# Mutating a minibinder against a Hyphomicrobiales cysteine hydrolase

The target was a cysteine hydrolase from a Hyphomicrobiales bacterium, possibly just one domain of it.

Target sequence: MTKTIETVHLAIDIQNNFFHAAYWVEDGFDEFKNNELAVLTGLKALGIPTLQIIHVEPSSEVWGKQSGHNVPMDFMPTDLDGLFEKQIHNALTDSGLHEWLQAHNVRNVIISGIRTEQCCETTTRVASDFGFHVDYVTEATLTFPMTHQASGKTYSASEIKLKTELVLQGRFADIHTVESLLEKYAE

Starting binder: MDRDEVRFVLRLFVRLLRRAPPSKRERLYRRLAKNFYAIFEEAGADEEFIEEQLDYFERVFERLAR

Folding the sequences together gives this model.
């Protein structure tokens, strides 16, 4: 299929493995879920396809296929437009996704998923370097508190999201809320 | 999906419709309404509730079209 698709949504790593990660906390998950559902619903209504990305780490107890958890979280629709598997942080270079995007003449990618500053940020930076325009939907991402080892300082998920926006804005991505994203593509 | 999640998405759609230029509201309404039911039905939301929310969305659109 060589259909031209100008814009695609990448739903990064929204998968059951996270419920079993040592750093998992429930705080913020319901808000993330509502925002992600709004992105999925709104983009589908606007005719923009969604591709899912599933992360696997073959030698990991938590992320290996024998865990049985490398599946989308239950709230994710089952009729999305594609599914790609990756074993590294960016979603493009080891999954077949970059080739798929090129084959469909994609120009714009919309990023949501888990984690804000990990696979979502890494994918944003790589997609931008490959020449895609990136719309980054911070409130439709999820992350968790992190402690800086040398200082002992713990940064909240909100602070990490703010820092992620800071380093991506104006250089790697346009930063969006769900509402501003859907307004952009409703035009 | 539960009722609160459906309401959250519908309220966002209502805001989008209210902010849209009047000349674009009908097209936007039709695009948003077309897929709303299918998405929430697939997610297991209550069909009667989805219909109630879509009826409300239609009434908002009709009021804005006056």
């Amino acid at each position: 299929m060589t259909k031209t698709i100008e814009t695609v949504h990448l739903a990064i790593d929204i998968q059951n493995n996270f419920f079993h990660a040592a750093y998992w906390v429930e705080d913020g998950f319901d808000e993330f879920k509502n925002n992600e559902l709004a992105v999925l619903t709104g983009l589908k209504a606007l005719g923009i396809p969604t591709l899912q990305i599933i992360h696997v780490e073959p030698s990991s107890e938590v992320w290996g296929k024998q865990s049985g958890h490398n599946v989308p979280m239950d709230f994710m629709p089952t009729d999305l437009d594609g599914l790609f598997e990756k074993q590294i942080h960016n979603a493009l270079t080891d999954s077949g996704l970059h080739e798929w995007l090129q084959a469909h003449n994609v120009r714009n990618v919309i990023i949501s998923g888990i984690r804000t500053e990990q696979c979502c940020e890494t994918t944003t930076r790589v997609a931008s370097d490959f020449g895609f325009h990136v719309d980054y939907v911070t409130e439709a991402t999820l992350t968790f508190p992190m402690t800086h080892q040398a200082s002992g300082k713990t940064y909240s998920a909100s602070e990490i999201k703010l820092k992620t926006e800071l380093v991506l804005q104006g250089r790697f991505a346009d930063i969006h809320t769900v509402e501003s994203l859907l307004e952009k593509y409703a035009e | 999906m539960d009722r609160d999640e459906v309401r959250f998405v519908l309220r966002l759609f209502v805001r989008l419709l209210r902010r849209a230029p009047p000349s674009k509201r009908e097209r936007l309404y039709r695009r948003l309404a077309k897929n709303f039911y299918a998405i929430f039905e697939e997610a297991g939301a209550d069909e009667e509730f989805i219909e109630e929310q879509l009826d409300y969305f239609e009434r908002v659109f009709e009021r804005l079209a006056r």

Every structure and binding outcome here came from prediction, and nothing was measured.

## p.Glu5Gln + p.Asn35Leu

Binder Glu5, in helix 1, formed a salt bridge with target Lys33 and lay against Leu37. Binder Asn35, in helix 2, touched target Lys44 and Ala45 and hydrogen-bonded to the Lys44 backbone.

Predicted binding was much weaker than for the starting design. The variant had no reliable placement on the target, so its contacts could not show which mutation was responsible.

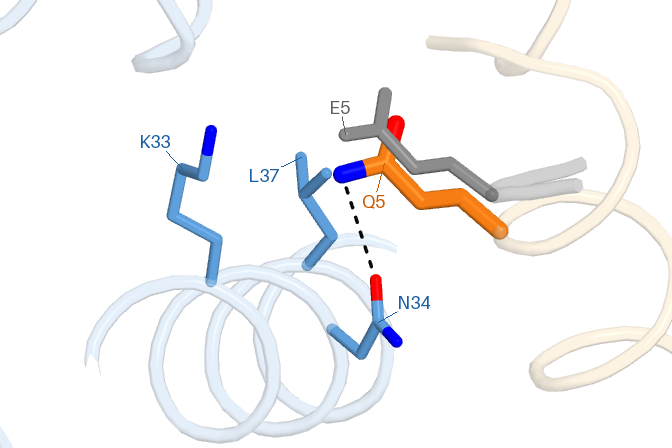
p.Glu5Gln near target Lys33, Asn34 and Leu37, with the old side chain in gray, the new one in orange and target residues in blue. Only one of the repeated predictions is pictured each time, with dashes for its possible hydrogen bonds; some don't hold up in repeat predictions, and the text doesn't count them.

## p.Lys24His + p.Arg31Val

In the binder's helix 2, Lys24 grazed target Glu187, while Arg31 rested on target Leu46 and hydrogen-bonded to its backbone.

The pair was predicted to impair binding. His24 made no consistent contact, and Val31 still touched Leu46 but had no side-chain donor for the hydrogen bond, which may have mattered.

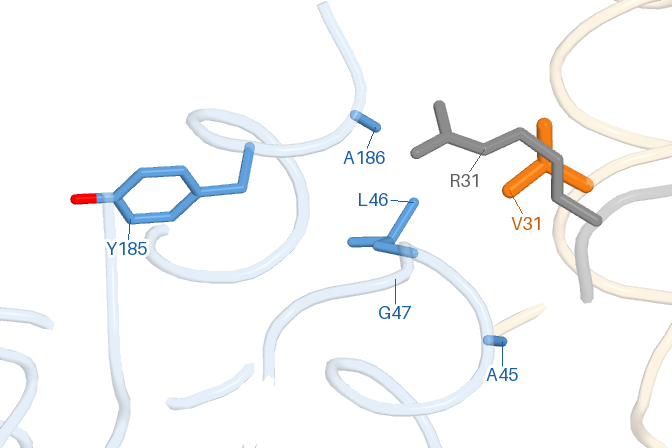
p.Arg31Val with target Ala45, Leu46 and Ala186.

## p.Leu28Phe + p.Arg31Glu

Binder Leu28, in helix 2, only brushed target Leu46 and Ala186. The accompanying mutation reversed the charge of Arg31, which was bonded to the Leu46 backbone.

This variant came out behind in the prediction. Phe28 packed against Leu46 and Ala186, but Glu31 merely contacted Ala45, and binder Glu5 ended up near the like-charged target Asp30. Extra hydrophobic contact apparently did not offset the other changes.

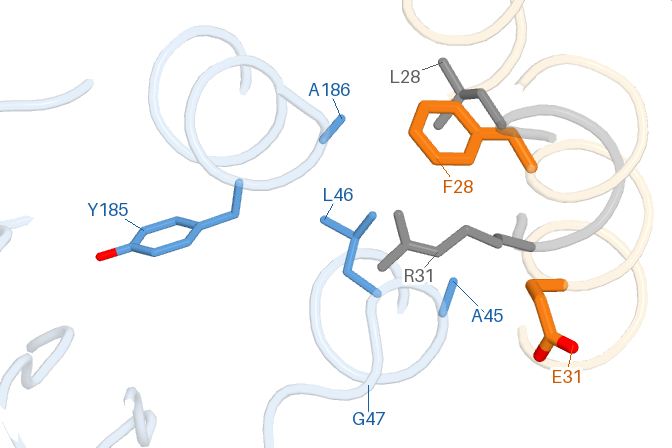
p.Leu28Phe + p.Arg31Glu with target Ala45, Leu46 and Ala186.

## p.Phe8Ile + p.Glu42Arg

Binder Phe8, in helix 1, lay across target Asn34 and Asn35. Binder Glu42, in helix 2, hydrogen-bonded to Thr78 in a target loop.

The predicted effect was strongly negative, and no trustworthy binding arrangement emerged. Losing the flat aromatic ring was a plausible cause, though the long, positive arginine could also have contributed.

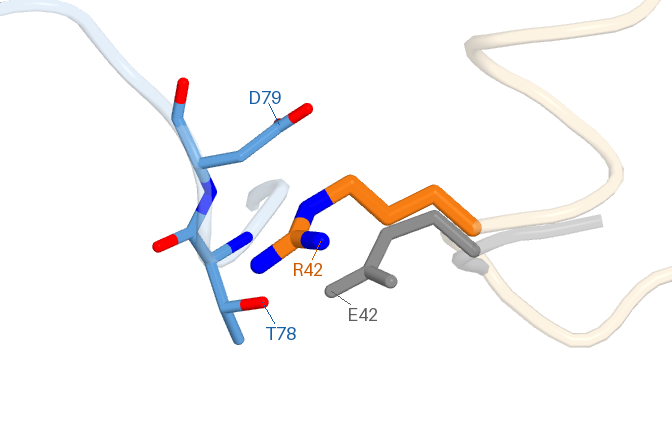
p.Glu42Arg near target Thr78 and Asp79, with the variant overlaid on the earlier design's pose.

## p.Leu32Arg + p.Ile39Phe

Both sites were in the binder's helix 2, where Leu32 lightly touched target Ala45 and Ile39 sat against target Thr41 and Lys44.

The variant fell far behind in the prediction, and its position on the target was uncertain. Phenylalanine may have been too bulky, or arginine may have disturbed a hydrophobic spot.

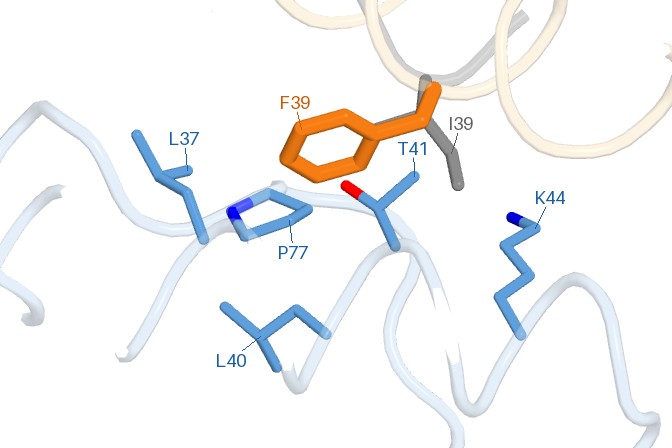
p.Ile39Phe near target Thr41, Lys44 and Pro77, with the variant overlaid on the earlier design's pose.

## p.Glu42Asn

This mutation shortened and neutralized binder Glu42, the hydrogen-bond partner of target Thr78.

It was predicted to improve binding greatly, and the variant became the best design so far. Asn42 hydrogen-bonded to target Asp79, although binder Arg31 stopped packing on Leu46. A neutral amide probably suited this acidic loop because it could donate a hydrogen bond without being repelled.

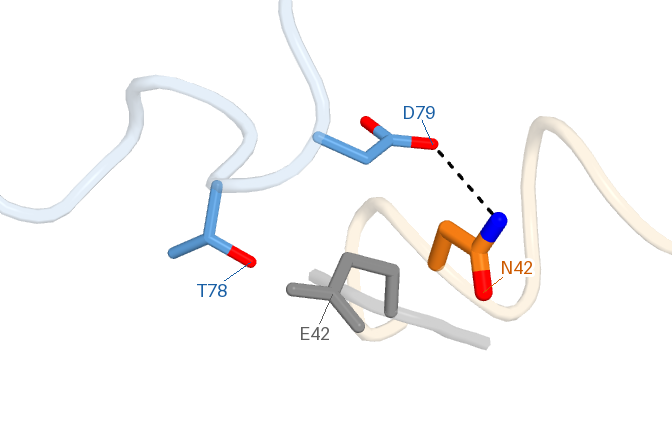
p.Glu42Asn with target Thr78 and Asp79.

## p.Leu12Val + p.Ile39Leu

With Asn42 in place, binder Leu12 in helix 1 contacted target Glu179 and Leu182. Binder Ile39 contacted target Thr41, Lys44 and Ala45.

Predicted binding was stronger, and both mutations were carried forward. Leu39 kept the same partners, while Val12 only skimmed target Ala38, Val178 and Leu182. Binder Phe8 gained contact with target Asn35, and binder Val9 with Leu37 and Thr41, though the Asn42 bond to Asp79 disappeared. The smaller valine may have let helix 1 settle closer, but neither mutation was tested alone.

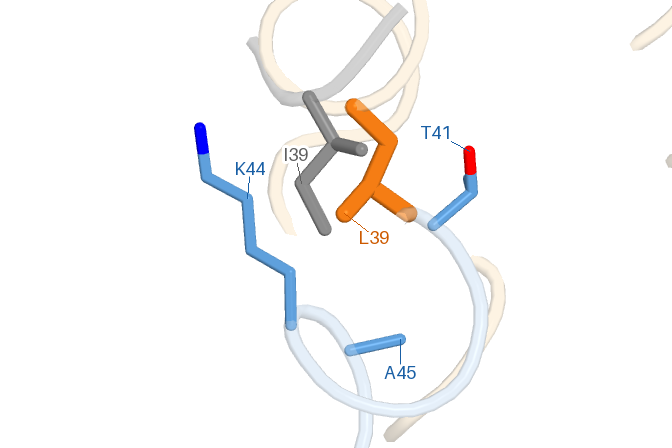
p.Ile39Leu with target Thr41, Lys44 and Ala45.

## p.Phe8Thr

Binder Phe8, still covering target Asn34 and Asn35, was exchanged for a small polar residue.

Compared with the best design so far, predicted binding was far weaker. Thr8 scarcely reached Asn34. As the only mutation, it suggested that the ring's broad surface was important even against polar partners.

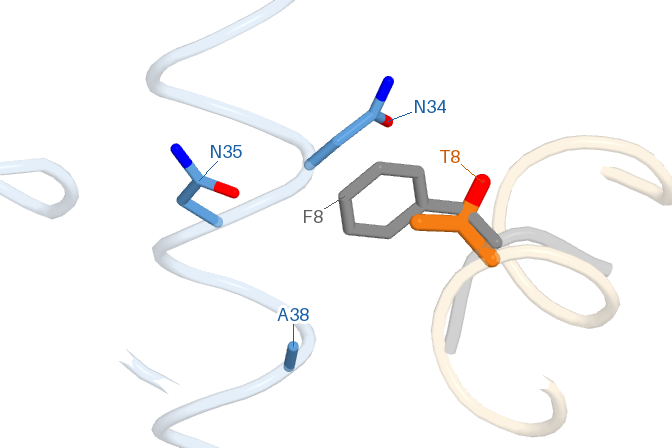
p.Phe8Thr with target Asn34, Asn35 and Ala38.

## p.Phe8Arg + p.Arg31Ile

Binder Phe8 lay on the same target asparagines. Binder Arg31 now packed against target Leu46 and hydrogen-bonded to the backbones of Leu46 and Ala186.

The combination was predicted to impair binding severely and gave no dependable pose. Flexible arginine was probably a poor substitute for the ring, and isoleucine could not supply the hydrogen bonds.

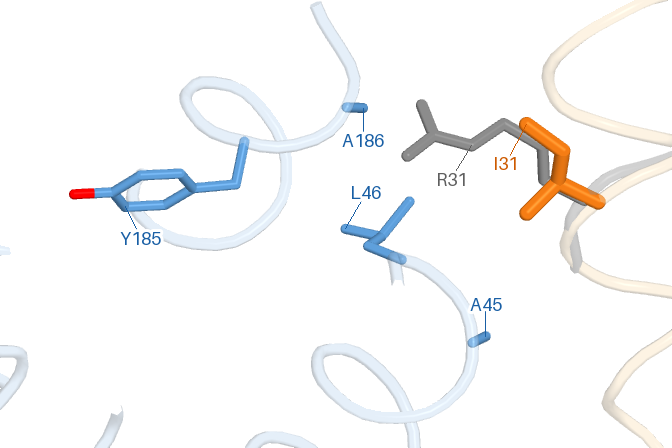
p.Arg31Ile near target Leu46 and Ala186, with the variant overlaid on the earlier design's pose.

## p.Asn35Ala + p.Ala38Glu

By this stage binder Asn35 had no lasting target contact, and binder Ala38, a turn along helix 2, just grazed target Lys44.

The predicted effect was positive, making this the best design so far. Ala35 nestled against Lys44 and Ala45, and Glu38 lay along Lys44 and formed a salt bridge with it. Binder Arg31 traded its backbone bond at Ala186 for one at Ala45. A small, helix-friendly residue beside a complementary charge likely suited this patch, though their separate shares were unknown.

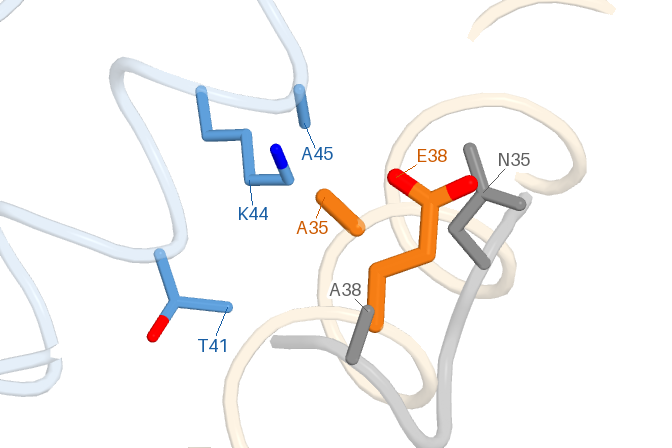
p.Asn35Ala + p.Ala38Glu with target Thr41, Lys44 and Ala45, with the old binder overlaid on the new pose.

## p.Arg15Glu + p.Leu28Ala

Binder Arg15, in helix 1, formed a salt bridge with target Glu179. Binder Leu28 remained in marginal contact with target Leu46 and Ala186.

The prediction put this variant well behind. Glu15 hardly touched Glu179, Ala28 had no consistent partner, and binder Leu16 and Arg19 stopped packing on target Glu183. Facing acid against acid probably loosened this part of helix 1, although the alanine may have added to the loss.

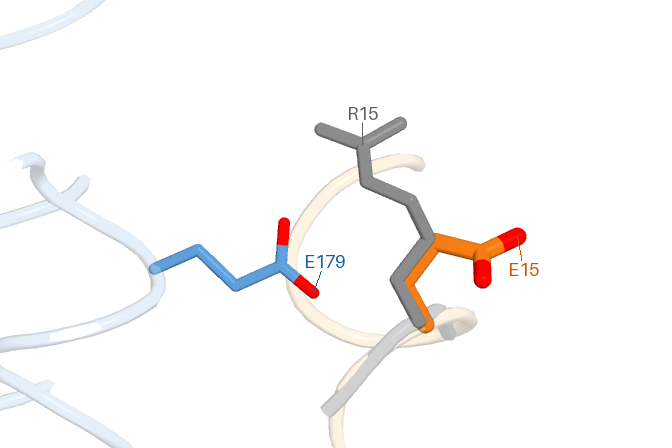
p.Arg15Glu with target Glu179.

## p.Leu28Trp + p.Glu38Asp

This variant enlarged binder Leu28, at the fringe of target Leu46 and Ala186, and shortened binder Glu38, which was salt-bridged to target Lys44.

Predicted binding was weaker. Trp28 rested on Ala186, but Asp38 lost the salt bridge and only brushed Lys44. Aspartate seemed too short despite having the same charge, though the tryptophan could not be ruled out.

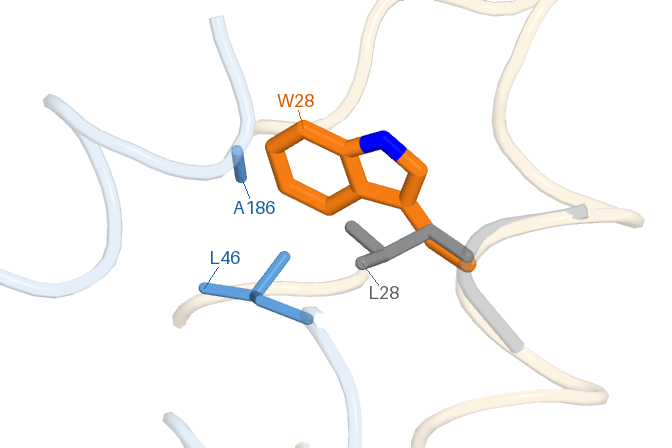
p.Leu28Trp with target Leu46 and Ala186.

## p.Arg31Met + p.Phe36Asn

Binder Arg31 lay against target Ala45 and Leu46 and hydrogen-bonded to their backbones. Binder Phe36, also in helix 2, touched target Thr41 only lightly.

The predicted effect was large and negative. Met31 kept only the packing on Leu46, Asn36 stayed marginal, and binder Ala35 and Glu38 no longer packed on Lys44. The missing hydrogen bonds could have contributed, as could a loss of support within the binder from Phe36.

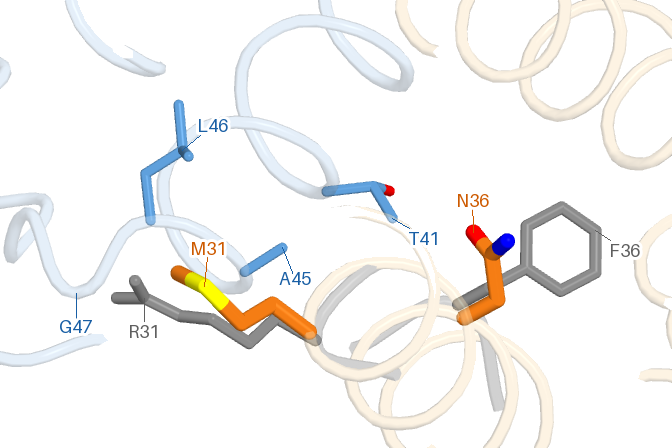
p.Arg31Met + p.Phe36Asn with target Thr41, Ala45 and Leu46.

## p.Phe13Trp + p.Leu39Ser

Binder Phe13, in helix 1, covered target Thr41 and Gly42. Binder Leu39 now sat against target Leu40, Thr41 and Pro77.

Together the mutations were predicted to impair binding substantially. Each new residue retained only Thr41, and binder Val9 lost its contact there. Tryptophan may have been too large to lie over the glycine, and serine too small and polar to replace leucine.

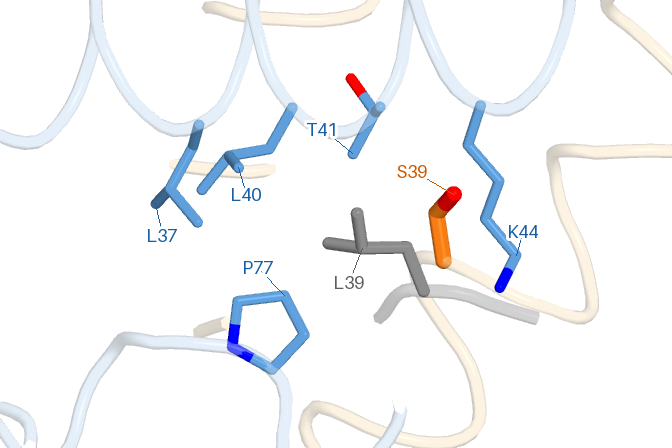
p.Leu39Ser with target Leu40, Thr41 and Pro77.

## p.Phe13Tyr

This mutation added a hydroxyl to the binder ring that rested on target Thr41 and Gly42.

Predicted binding was much weaker. Tyr13 touched and hydrogen-bonded to Thr41 but lost Gly42, while binder Val9 left Thr41 and binder Ala35 left Lys44. The site appeared too snug for the hydroxyl, and the new bond did not make up for the disturbed packing.

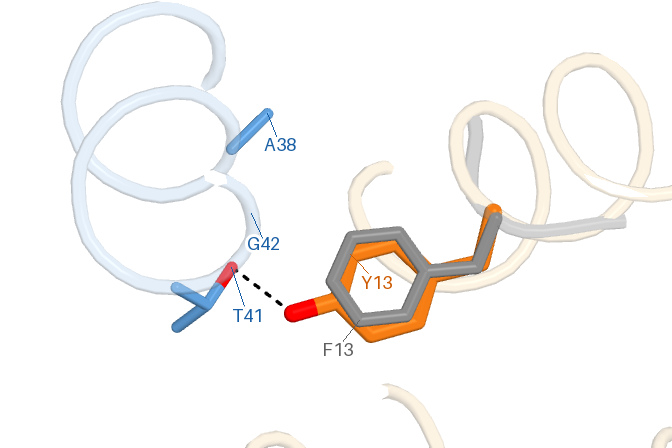
p.Phe13Tyr with target Ala38, Thr41 and Gly42.

## p.Glu5Asn + p.Ala43Leu

Binder Glu5 still paired with target Lys33 and touched Leu37. Binder Ala43, in helix 2, had no regular target contact.

The variant came out ahead in the prediction and became the best design so far. Asn5 kept Leu37 and hydrogen-bonded to target Asn34, while Leu43 reached target Phe75, Met76 and Pro77. Covering this hydrophobic loop segment was a plausible source of the gain, though it was not isolated. The Lys33 salt bridge appeared dispensable in this setting.

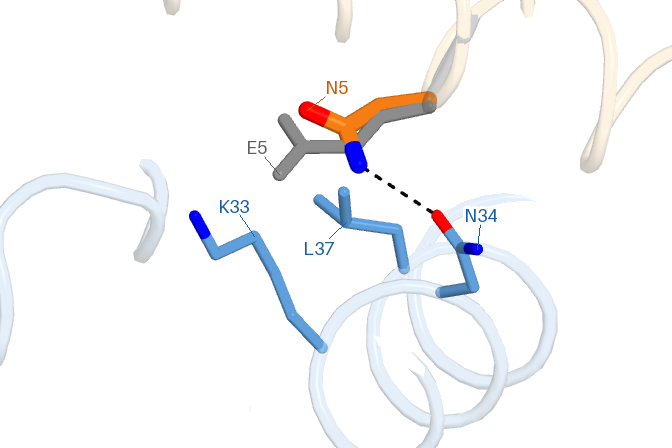
p.Glu5Asn with target Lys33, Asn34 and Leu37.

## p.Phe8Leu + p.Leu39Gly

Binder Phe8 lay on target Asn34 and Asn35, and binder Leu39 on target Leu40, Thr41 and Pro77.

This variant finished far behind in the prediction. The binder shifted, bringing Leu8 onto target Val178 and Glu179, leaving Gly39 barely in reach of Leu37 and Thr41, and pulling binder Asn5 and Val9 off Leu37. Removing an anchor from each helix probably let it slide, and glycine may also have destabilized helix 2.

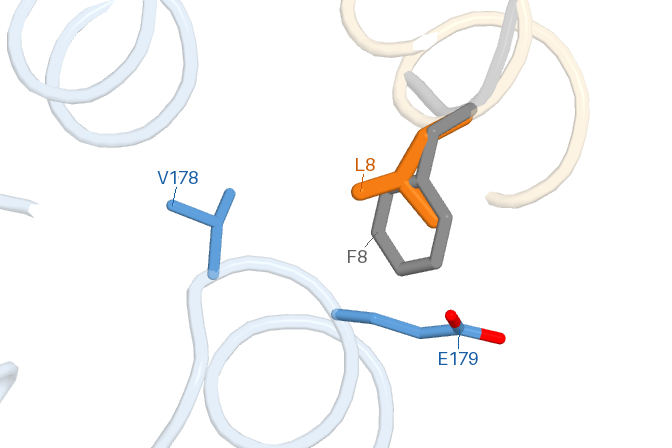
p.Phe8Leu with target Val178 and Glu179, with the old binder overlaid on the new pose.

## The overall best design

The best design carried p.Glu5Asn + p.Leu12Val + p.Asn35Ala + p.Ala38Glu + p.Ile39Leu + p.Glu42Asn + p.Ala43Leu. Its interface was modelled with confidence, and its predicted binding was far stronger than that of the start.

Final binder: MDRDNVRFVLRVFVRLLRRAPPSKRERLYRRLAKAFYELFENLGADEEFIEEQLDYFERVFERLAR

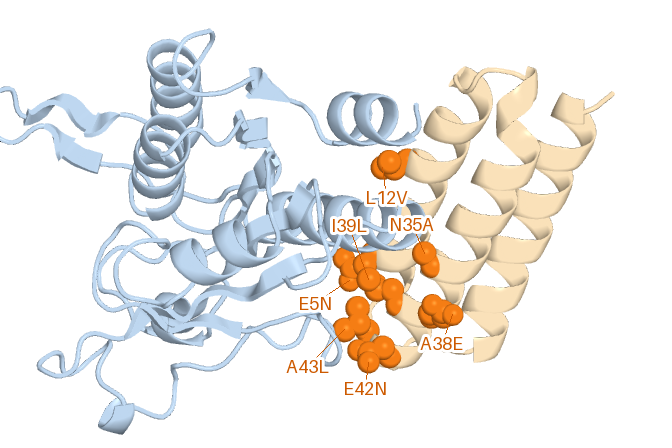
The whole final complex, with the target in pale blue, the binder in pale orange and side chains that differ from the start as orange spheres.

## What the predictions favored for this target

On binder helix 1, the predictions favored Phe8 over target Asn34 and Asn35, and Phe13 over Thr41 and Gly42. Every variant replacing either fared much worse, including the single mutations p.Phe8Thr and p.Phe13Tyr. Compact Val9 and Val12 met target Ala38, and polar Asn5 bonded to Asn34. Binder Arg15 and Arg19 matched the acidic Glu179 and Glu183, with Leu16 between them on Leu182 and Glu183.

On helix 2, the favored set was small Ala35 against target Lys44 and Ala45, Glu38 with enough length to reach Lys44, and medium-sized hydrophobic residues, Leu39 and Leu43, against Thr41 and the Phe75 to Pro77 loop. Neutral Asn42, which ended up hydrogen-bonded to Thr78, was the only gain traced to a single mutation. Arg31 stayed in every leading design, although its replacements were all tested in pairs and it finally just packed on Ala45.

The predictions argued against losing or enlarging the binder's rings at 8 and 13, and against acid at 42. With less certainty, because the mutations were paired, they also disfavored acid at 15, aspartate at 38, and an aromatic or very small residue at 39.